# Side-chain changes in a minibinder against an SsgA family regulator

A tryptophan stands out from one strand of the target, an SsgA family sporulation and cell division regulator from Nonomuraea typhae. Around it lie a phenylalanine, histidines and several loops, and against this surface a 71-residue minibinder was varied.

Target sequence: MREVTISQGLTMWTARHGDGGLHAWLHFDVDEPFEVELELLLDGSTFVSWVFDRSLLARGAEEPAGEGRVRIAPHVVPGFLLLELYLAGEGAEPIRCSASALVIADFVARTHVAAPLELAEGLAAVELEDFLVGLLGEGAA

Starting binder: MDYEKAADDFLEWLDESGLPVDEQLVALADFTQVINEIAFALGEPNDESYLRADKKLNKKAIELFEIAEAQ

The predicted pose of the binder on its target:
Amino acid sequence: MREVTISQGLTMWTARHGDGGLHAWLHFDVDEPFEVELELLLDGSTFVSWVFDRSLLARGAEEPAGEGRVRIAPHVVPGFLLLELYLAGEGAEPIRCSASALVIADFVARTHVAAPLELAEGLAAVELEDFLVGLLGEGAA
Amino acid sequence: MDYEKAADDFLEWLDESGLPVDEQLVALADFTQVINEIAFALGEPNDESYLRADKKLNKKAIELFEIAEAQ
């Protein structure tokens, strides 16, 4: 049985007046190889989490990406990314913060070692395309 | 661990470094990440010295981001 969880502390910064930096963690479970979790500590005791596609971290480092509750883009300052994190609730402003691009890239690389994305994507693509071609006829791509 | 002293010493060095703002930000981010990792690893995220350090480091980061974004 393989239950591997990779966790990486991630300091983030926001322009919001506050008591300190935003303390977060990125989590990856090899049994859920397409997803990552960003966990944020609010007010010293409350945690909020976002679950999103692992590929978003890599795409957002190159160009603005994400259309859901997590949006990531390159910062104009080299070495940093911008994140917009949407809380549940009507009319809530997102948390707009910056984080080290290098820390995020290192985390992504570690997830690739533990569960290679191209292998997981390859298996999913093969399942969709081959099964559809062989069974349903849609996966001619 | 005297987190506030370490942060004060680092910030003094950073202010005297003469580095471009974006390089100051990278150095600050690296230092802050290390300080945070140590505090959490030692079970000290509520230590008063750490909390003061964290606040100072974050304030500096916001200031530098604002300067860098304006350029």

Every structure and outcome described here was predicted by a model, and none was measured at the bench. The binder's second and third helices lay across target Trp13, reaching target Phe80 on one side and Thr11 and His23 on the other. Each trial mutated the working design, the best binder found up to that point.

## Trial 1: methionine in place of Ala61

Binder Ala61, on the third helix, rested against target Trp13. With methionine there, the modelled interaction became stronger, and the mutation was kept. Met61 touched target Phe80 as well as Trp13, suggesting that its long, flexible side chain filled nonpolar space beyond the reach of a methyl group.

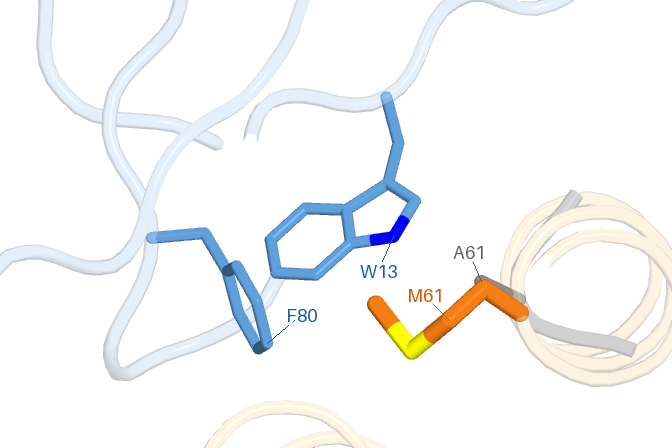
Methionine in place of Ala61 beside target Trp13 and Phe80, with the old side chain gray, the new one orange and target residues blue. Here and below, any dashes link polar atoms that lie close in one sampled model; the text goes by what most predictions agree on, which may be fewer bonds.

## Trial 2: phenylalanine in place of Leu25, tryptophan in place of Phe65

Both mutations added bulk. Leu25, on the binder's second helix, touched target Phe80, while Phe65, on the third, lay among target His75, Val77, Phe80 and Ser98. The pair was predicted to be severely damaging and was discarded. The model could no longer place the binder reliably. Crowding around target Phe80 was a plausible cause, though neither mutation could be singled out.

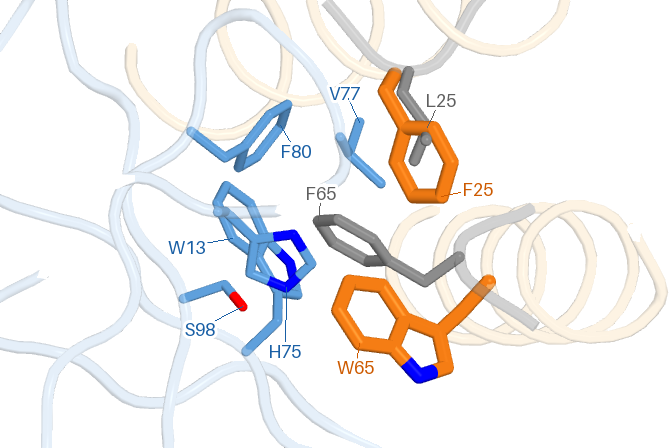
Phenylalanine in place of Leu25 and tryptophan in place of Phe65, with target Trp13, His75, Val77, Phe80 and Ser98.

## Trial 3: serine in place of Asn58, methionine in place of Lys60

On the third helix, binder Asn58 touched target Gly20 and Gly21 and hydrogen-bonded to the Gly20 backbone, whereas Lys60 had no lasting partner. The variant ranked higher and became the working design. Ser58 kept the hydrogen bond and the packing against Gly20, and Met60 stayed clear of the target. These contacts did not explain the gain or reveal which mutation supplied it.

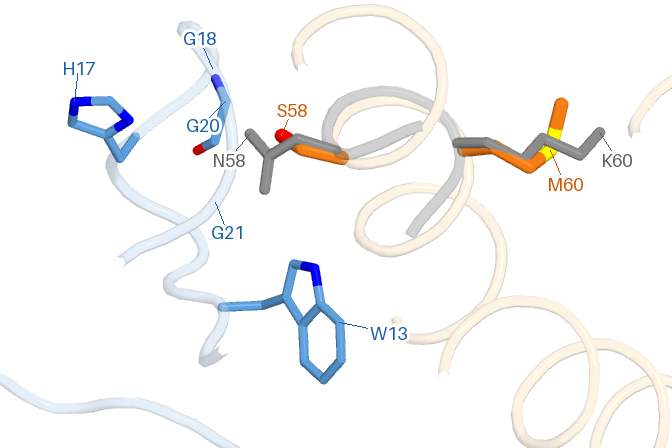
Serine in place of Asn58 and methionine in place of Lys60, with target Trp13, Gly20 and Gly21.

## Trial 4: glutamine in place of Glu69

Near the binder's C-terminus, Glu69 lay against target His75 and hydrogen-bonded to it. Substituting the neutral amide brought a predicted loss, so glutamate stayed. Gln69 left His75 and touched target Val76 instead. A carboxylate, being a strong hydrogen-bond acceptor, was probably the better partner for the histidine.

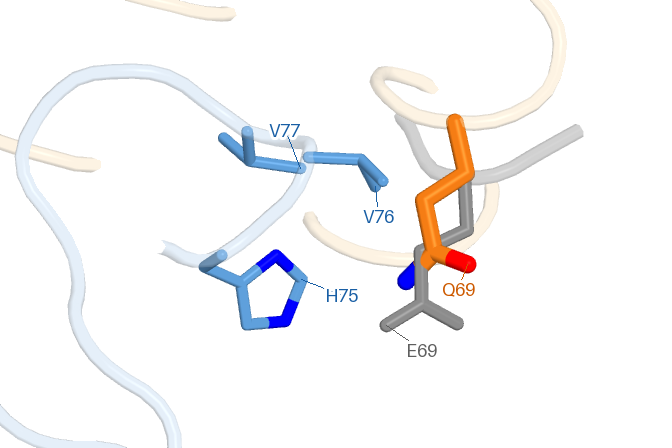
Glutamine in place of Glu69, near target His75, Val76 and Val77.

## Trial 5: glutamate in place of Ala29

Binder Ala29, on the second helix, sat against target Trp13 and Phe80. Glutamate made the binder less likely to bind, by the model, and was dropped. The binder adopted a different pose, in which Glu29 only grazed target Pro78. The original aromatic surroundings apparently could not accommodate a larger, charged group.

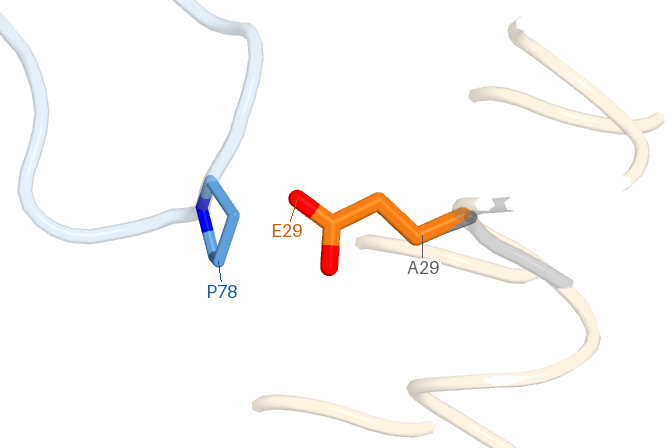
Glutamate in place of Ala29 near target Pro78, with the old binder laid onto the new pose.

## Trial 6: tryptophan in place of Phe40 and of Phe65

Binder Phe40, on the second helix, contacted target His23, Trp25 and Leu41, and Phe65 met target His75, Val77, Phe80 and Ser98. Enlarging both rings made the modelled interaction much weaker, and neither mutation was kept. Trp40 lost His23. Trp65 lost Val77, although it reached target Trp13 and hydrogen-bonded to His75. Both heavy losses so far had included Trp65, which cast suspicion on its size without isolating it.

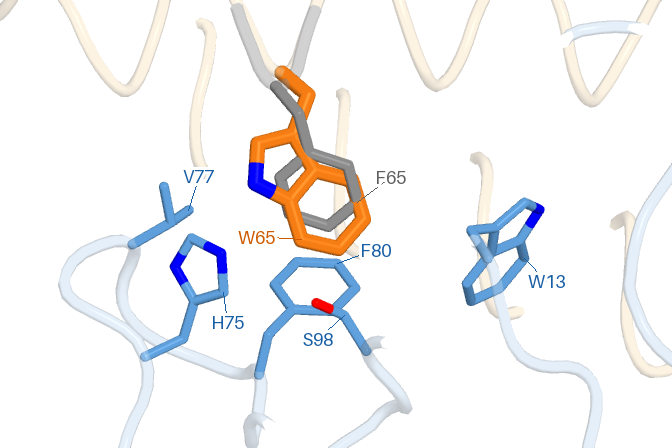
Tryptophan in place of Phe65, among target Trp13, His75, Val77, Phe80 and Ser98.

## Trial 7: serine in place of Thr32

Binder Thr32, on the second helix, leaned on target Trp13. Removing its methyl group left the ranking essentially unchanged, and threonine was retained. Ser32 only brushed target Thr11 and Trp13, while binder Asn36 gained a hydrogen bond to target His23. Either the lost packing mattered little or the new bond offset it.

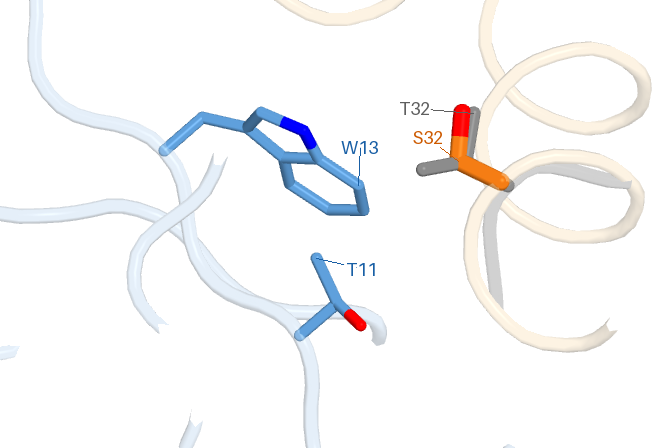
Serine in place of Thr32, beside target Thr11 and Trp13.

## Trial 8: threonine in place of Asn36, phenylalanine in place of Asp54

Binder Asn36 hydrogen-bonded to target Thr11 and touched His23. From the third helix, Asp54 touched target Gly20 and hydrogen-bonded to His23 and the Gly21 backbone. Replacing both was predicted to be advantageous, and the pair entered the working design.

Thr36 made little contact, but Phe54 lay against target Thr11, Gly21 and His23. Elsewhere, binder Leu25 reached target Val77 and Ile62 reached Trp13 and Thr14, while Ser58 let go of Gly20 and Phe40 of Leu41. Covering the strands with a ring may have been worth more than hydrogen bonds that compete with water, although the two mutations shared the credit.

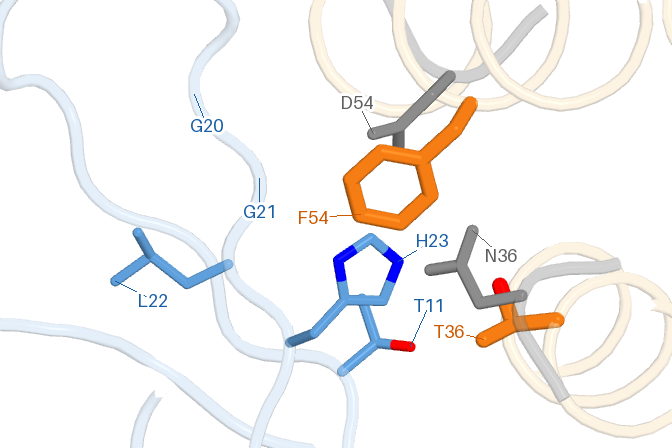
Threonine in place of Asn36 and phenylalanine in place of Asp54, with target Thr11, Gly20, Gly21 and His23.

## Trial 9: tryptophan in place of Ile62

Binder Ile62, on the third helix, nestled against target Trp13, Thr14, Ala15 and Gly20. The tryptophan variant ranked lower and was set aside. Trp62 merely skimmed Thr14 and Ala15, and the contacts of binder Val26 with target Phe80 and of Phe65 with Ser98 disappeared. The rigid indole probably fitted this loop less well than a compact, branched chain.

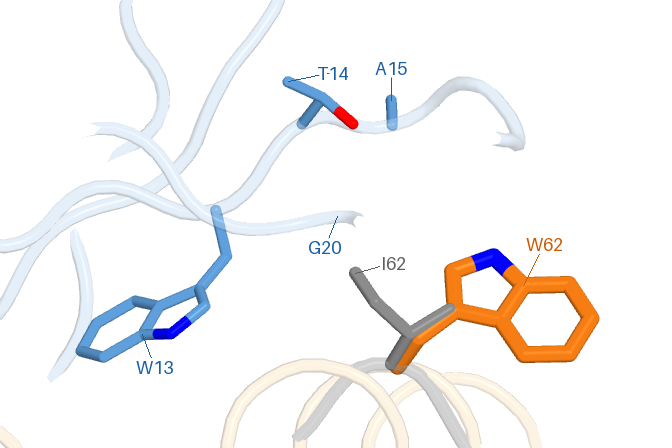
Tryptophan in place of Ile62, near target Trp13, Thr14, Ala15 and Gly20.

## Trial 10: valine in place of Tyr50, histidine in place of Phe54

Binder Tyr50, also on the third helix, hydrogen-bonded to target His23, while Phe54 covered Thr11, Gly21 and His23. The model registered neither gain nor loss, so the working design stood. Val50 had no stable contact, but His54 still packed against Gly21 and His23 and hydrogen-bonded to Thr11. Binder Gln33 lost its bonds to target Thr11, whereas Lys55 gained a salt bridge to target Asp19 and Ser58 a hydrogen bond to Trp13. A polar ring thus seemed acceptable at position 54, perhaps helped by these exchanges.

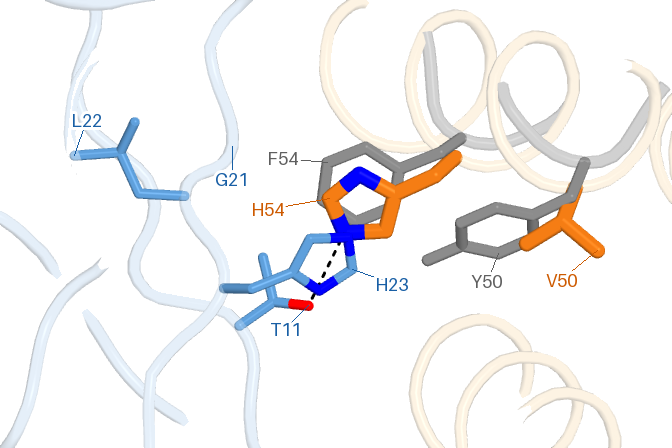
Valine in place of Tyr50 and histidine in place of Phe54, with target Thr11, Gly21 and His23.

## Trial 11: threonine in place of Phe54

Here the binder ring spanning target Thr11, Gly21 and His23 gave way to a short, branched side chain. The modelled interaction weakened, and phenylalanine stayed. Thr54 reached only His23, and binder Val26 and Ala29 lost contact with target Phe80 and Trp13, respectively. Together with the histidine result, this suggested that a broad, flat side chain helped to seat the binder.

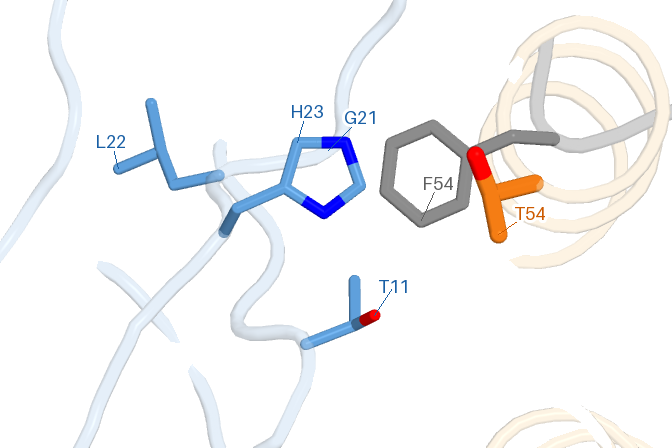
Threonine in place of Phe54, near target Thr11, Gly21 and His23.

## Trial 12: alanine in place of Thr32 and of Thr36

On the binder's second helix, Thr32 contacted target Trp13, and Thr36 lightly touched target Thr11 and His23. The double mutation was predicted to be tolerated but offered no advantage and was not adopted. Both alanines preserved these contacts, implying that neither hydroxyl group was needed.

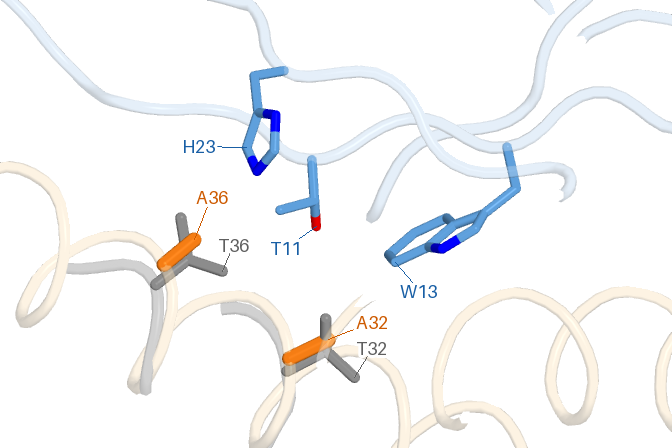
Alanine in place of Thr32 and Thr36, beside target Thr11, Trp13 and His23.

## Trial 13: asparagine in place of Asp22, proline in place of Lys55

Binder Asp22, on the second helix, just reached target Val77 and Pro78, and Lys55, on the third, lay against target Asp19. The variant ranked about level with the working design, which was retained. Asn22 and Pro55 made the same contacts as their predecessors. Neither charge appeared essential, and even proline, which often disturbs helices, was accommodated.

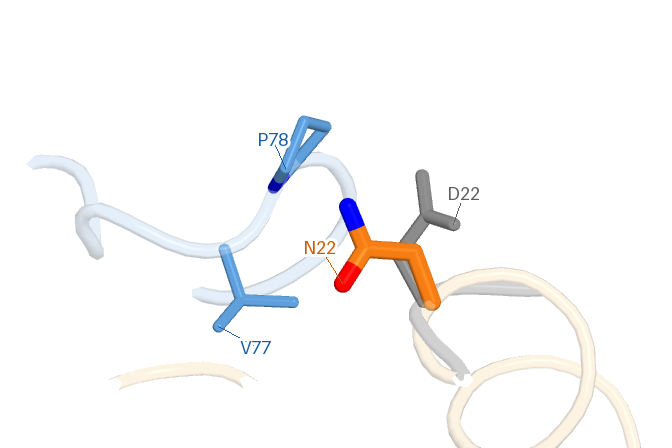
Asparagine in place of Asp22, near target Val77 and Pro78.

## Trial 14: alanine in place of Leu25

Binder Leu25 packed against target Val77 and Phe80. After it was shortened, the binder was about as likely to bind, by the model, and leucine was kept. Ala25 still touched Phe80 but not Val77, so a small nonpolar group seemed sufficient. Binder Thr32 also lost target Trp13, and Gln33 its hydrogen bonds to target Thr11, without evident cost.

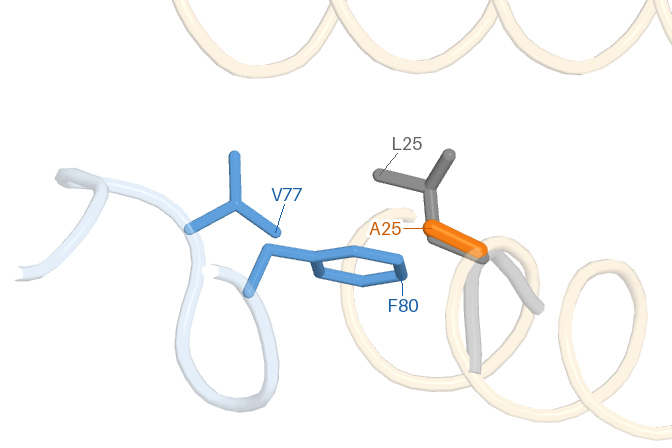
Alanine in place of Leu25, beside target Val77 and Phe80.

## Trial 15: phenylalanine in place of Val26, tyrosine in place of Gln33

On the second helix, binder Val26 touched target Phe80, while Gln33 hydrogen-bonded to target Thr11 and the backbone of Gly9 and Thr11, and rested on Val103. The two rings brought a large predicted loss and were rejected. No dependable placement of the binder emerged. Since the bonds to Thr11 had lapsed harmlessly before, added bulk at either position was a likelier cause than their loss alone.

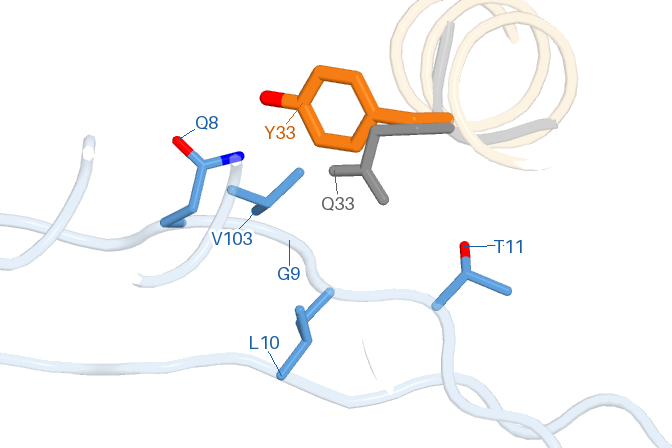
Tyrosine in place of Gln33 near target Gly9, Thr11 and Val103, with the variant laid onto the earlier design's pose.

## Trial 16: arginine in place of Phe65

Binder Phe65 was by now surrounded by target Trp13, His75, Val77, Phe80 and Ser98. The arginine variant ranked far lower and was discarded. Arg65 touched His75 and hydrogen-bonded to Ser98 but abandoned Trp13, Val77 and Phe80. This largely nonpolar pocket appeared to suit a phenyl ring much better than a charged chain.

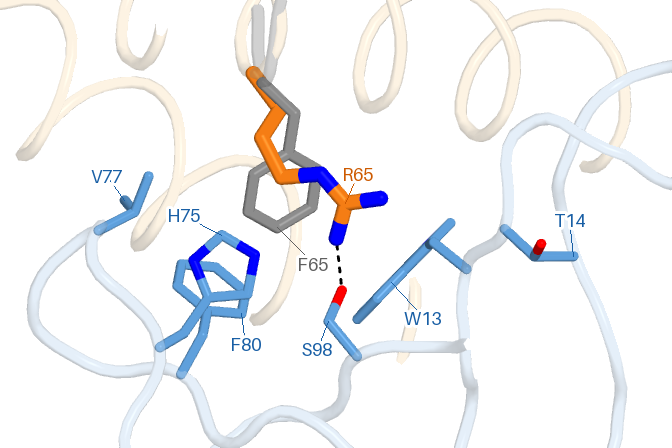
Arginine in place of Phe65, with target Trp13, His75, Val77, Phe80 and Ser98.

## Trial 17: glutamate in place of Leu25, phenylalanine in place of Lys59

Binder Leu25 lay on target Val77 and Phe80, while Lys59, on the third helix, made only glancing contact with target Asp19. Together the mutations were predicted to be highly damaging, and they were dropped. The model found no convincing arrangement for the complex. As alanine had been tolerated at position 25, a charge against a nonpolar surface was a likelier cause than lost leucine packing, though Phe59 may have contributed.

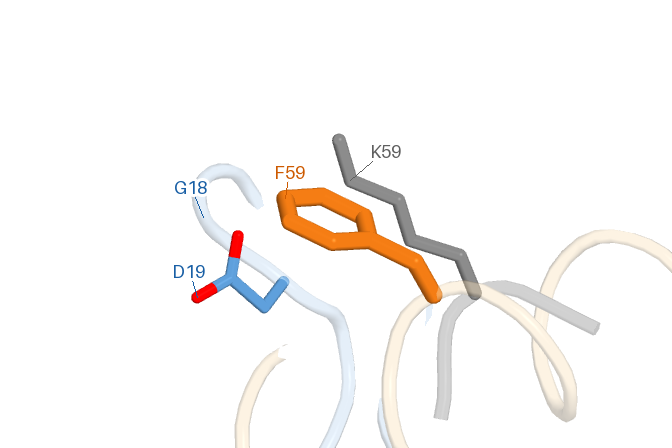
Phenylalanine in place of Lys59 near target Gly18 and Asp19, with the variant laid onto the earlier design's pose.

## The resulting design

The best design was that of trial 8, which carried Thr36, Phe54, Ser58, Met60 and Met61. It ranked far above the starting binder, and its interface was predicted with confidence.

Final binder: MDYEKAADDFLEWLDESGLPVDEQLVALADFTQVITEIAFALGEPNDESYLRAFKKLSKMMIELFEIAEAQ

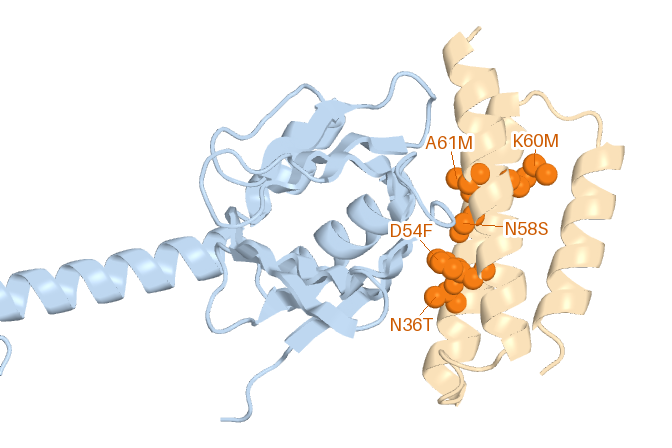
The final complex, with the target pale blue, the binder pale orange and the side chains that differ from the start as orange spheres.

## What the predictions favor

The predictions favored close nonpolar packing around target Trp13 and Phe80, supplied by phenylalanine at binder position 65, methionine at 61, isoleucine at 62 and alanine at 29. On the flanks, they favored a ring at 54 over target Thr11, Gly21 and His23, and glutamate at 69 facing target His75. Binder positions 32 and 36 accepted small residues, 25 accepted leucine or alanine, and 22, 50 and 55 appeared permissive in paired mutations.

The clearest changes to avoid were a charge at binder position 29 or 65, tryptophan at 62, and removal of the ring at 54 or the carboxylate at 69. Larger aromatics at 25, 26, 33, 40 and 65, glutamate at 25 and phenylalanine at 59 appeared only in strongly disfavored pairs, so their individual effects remained uncertain. Overall, the model preferred side chains that filled the space around the target's aromatic rings without crowding them or bringing in a charge.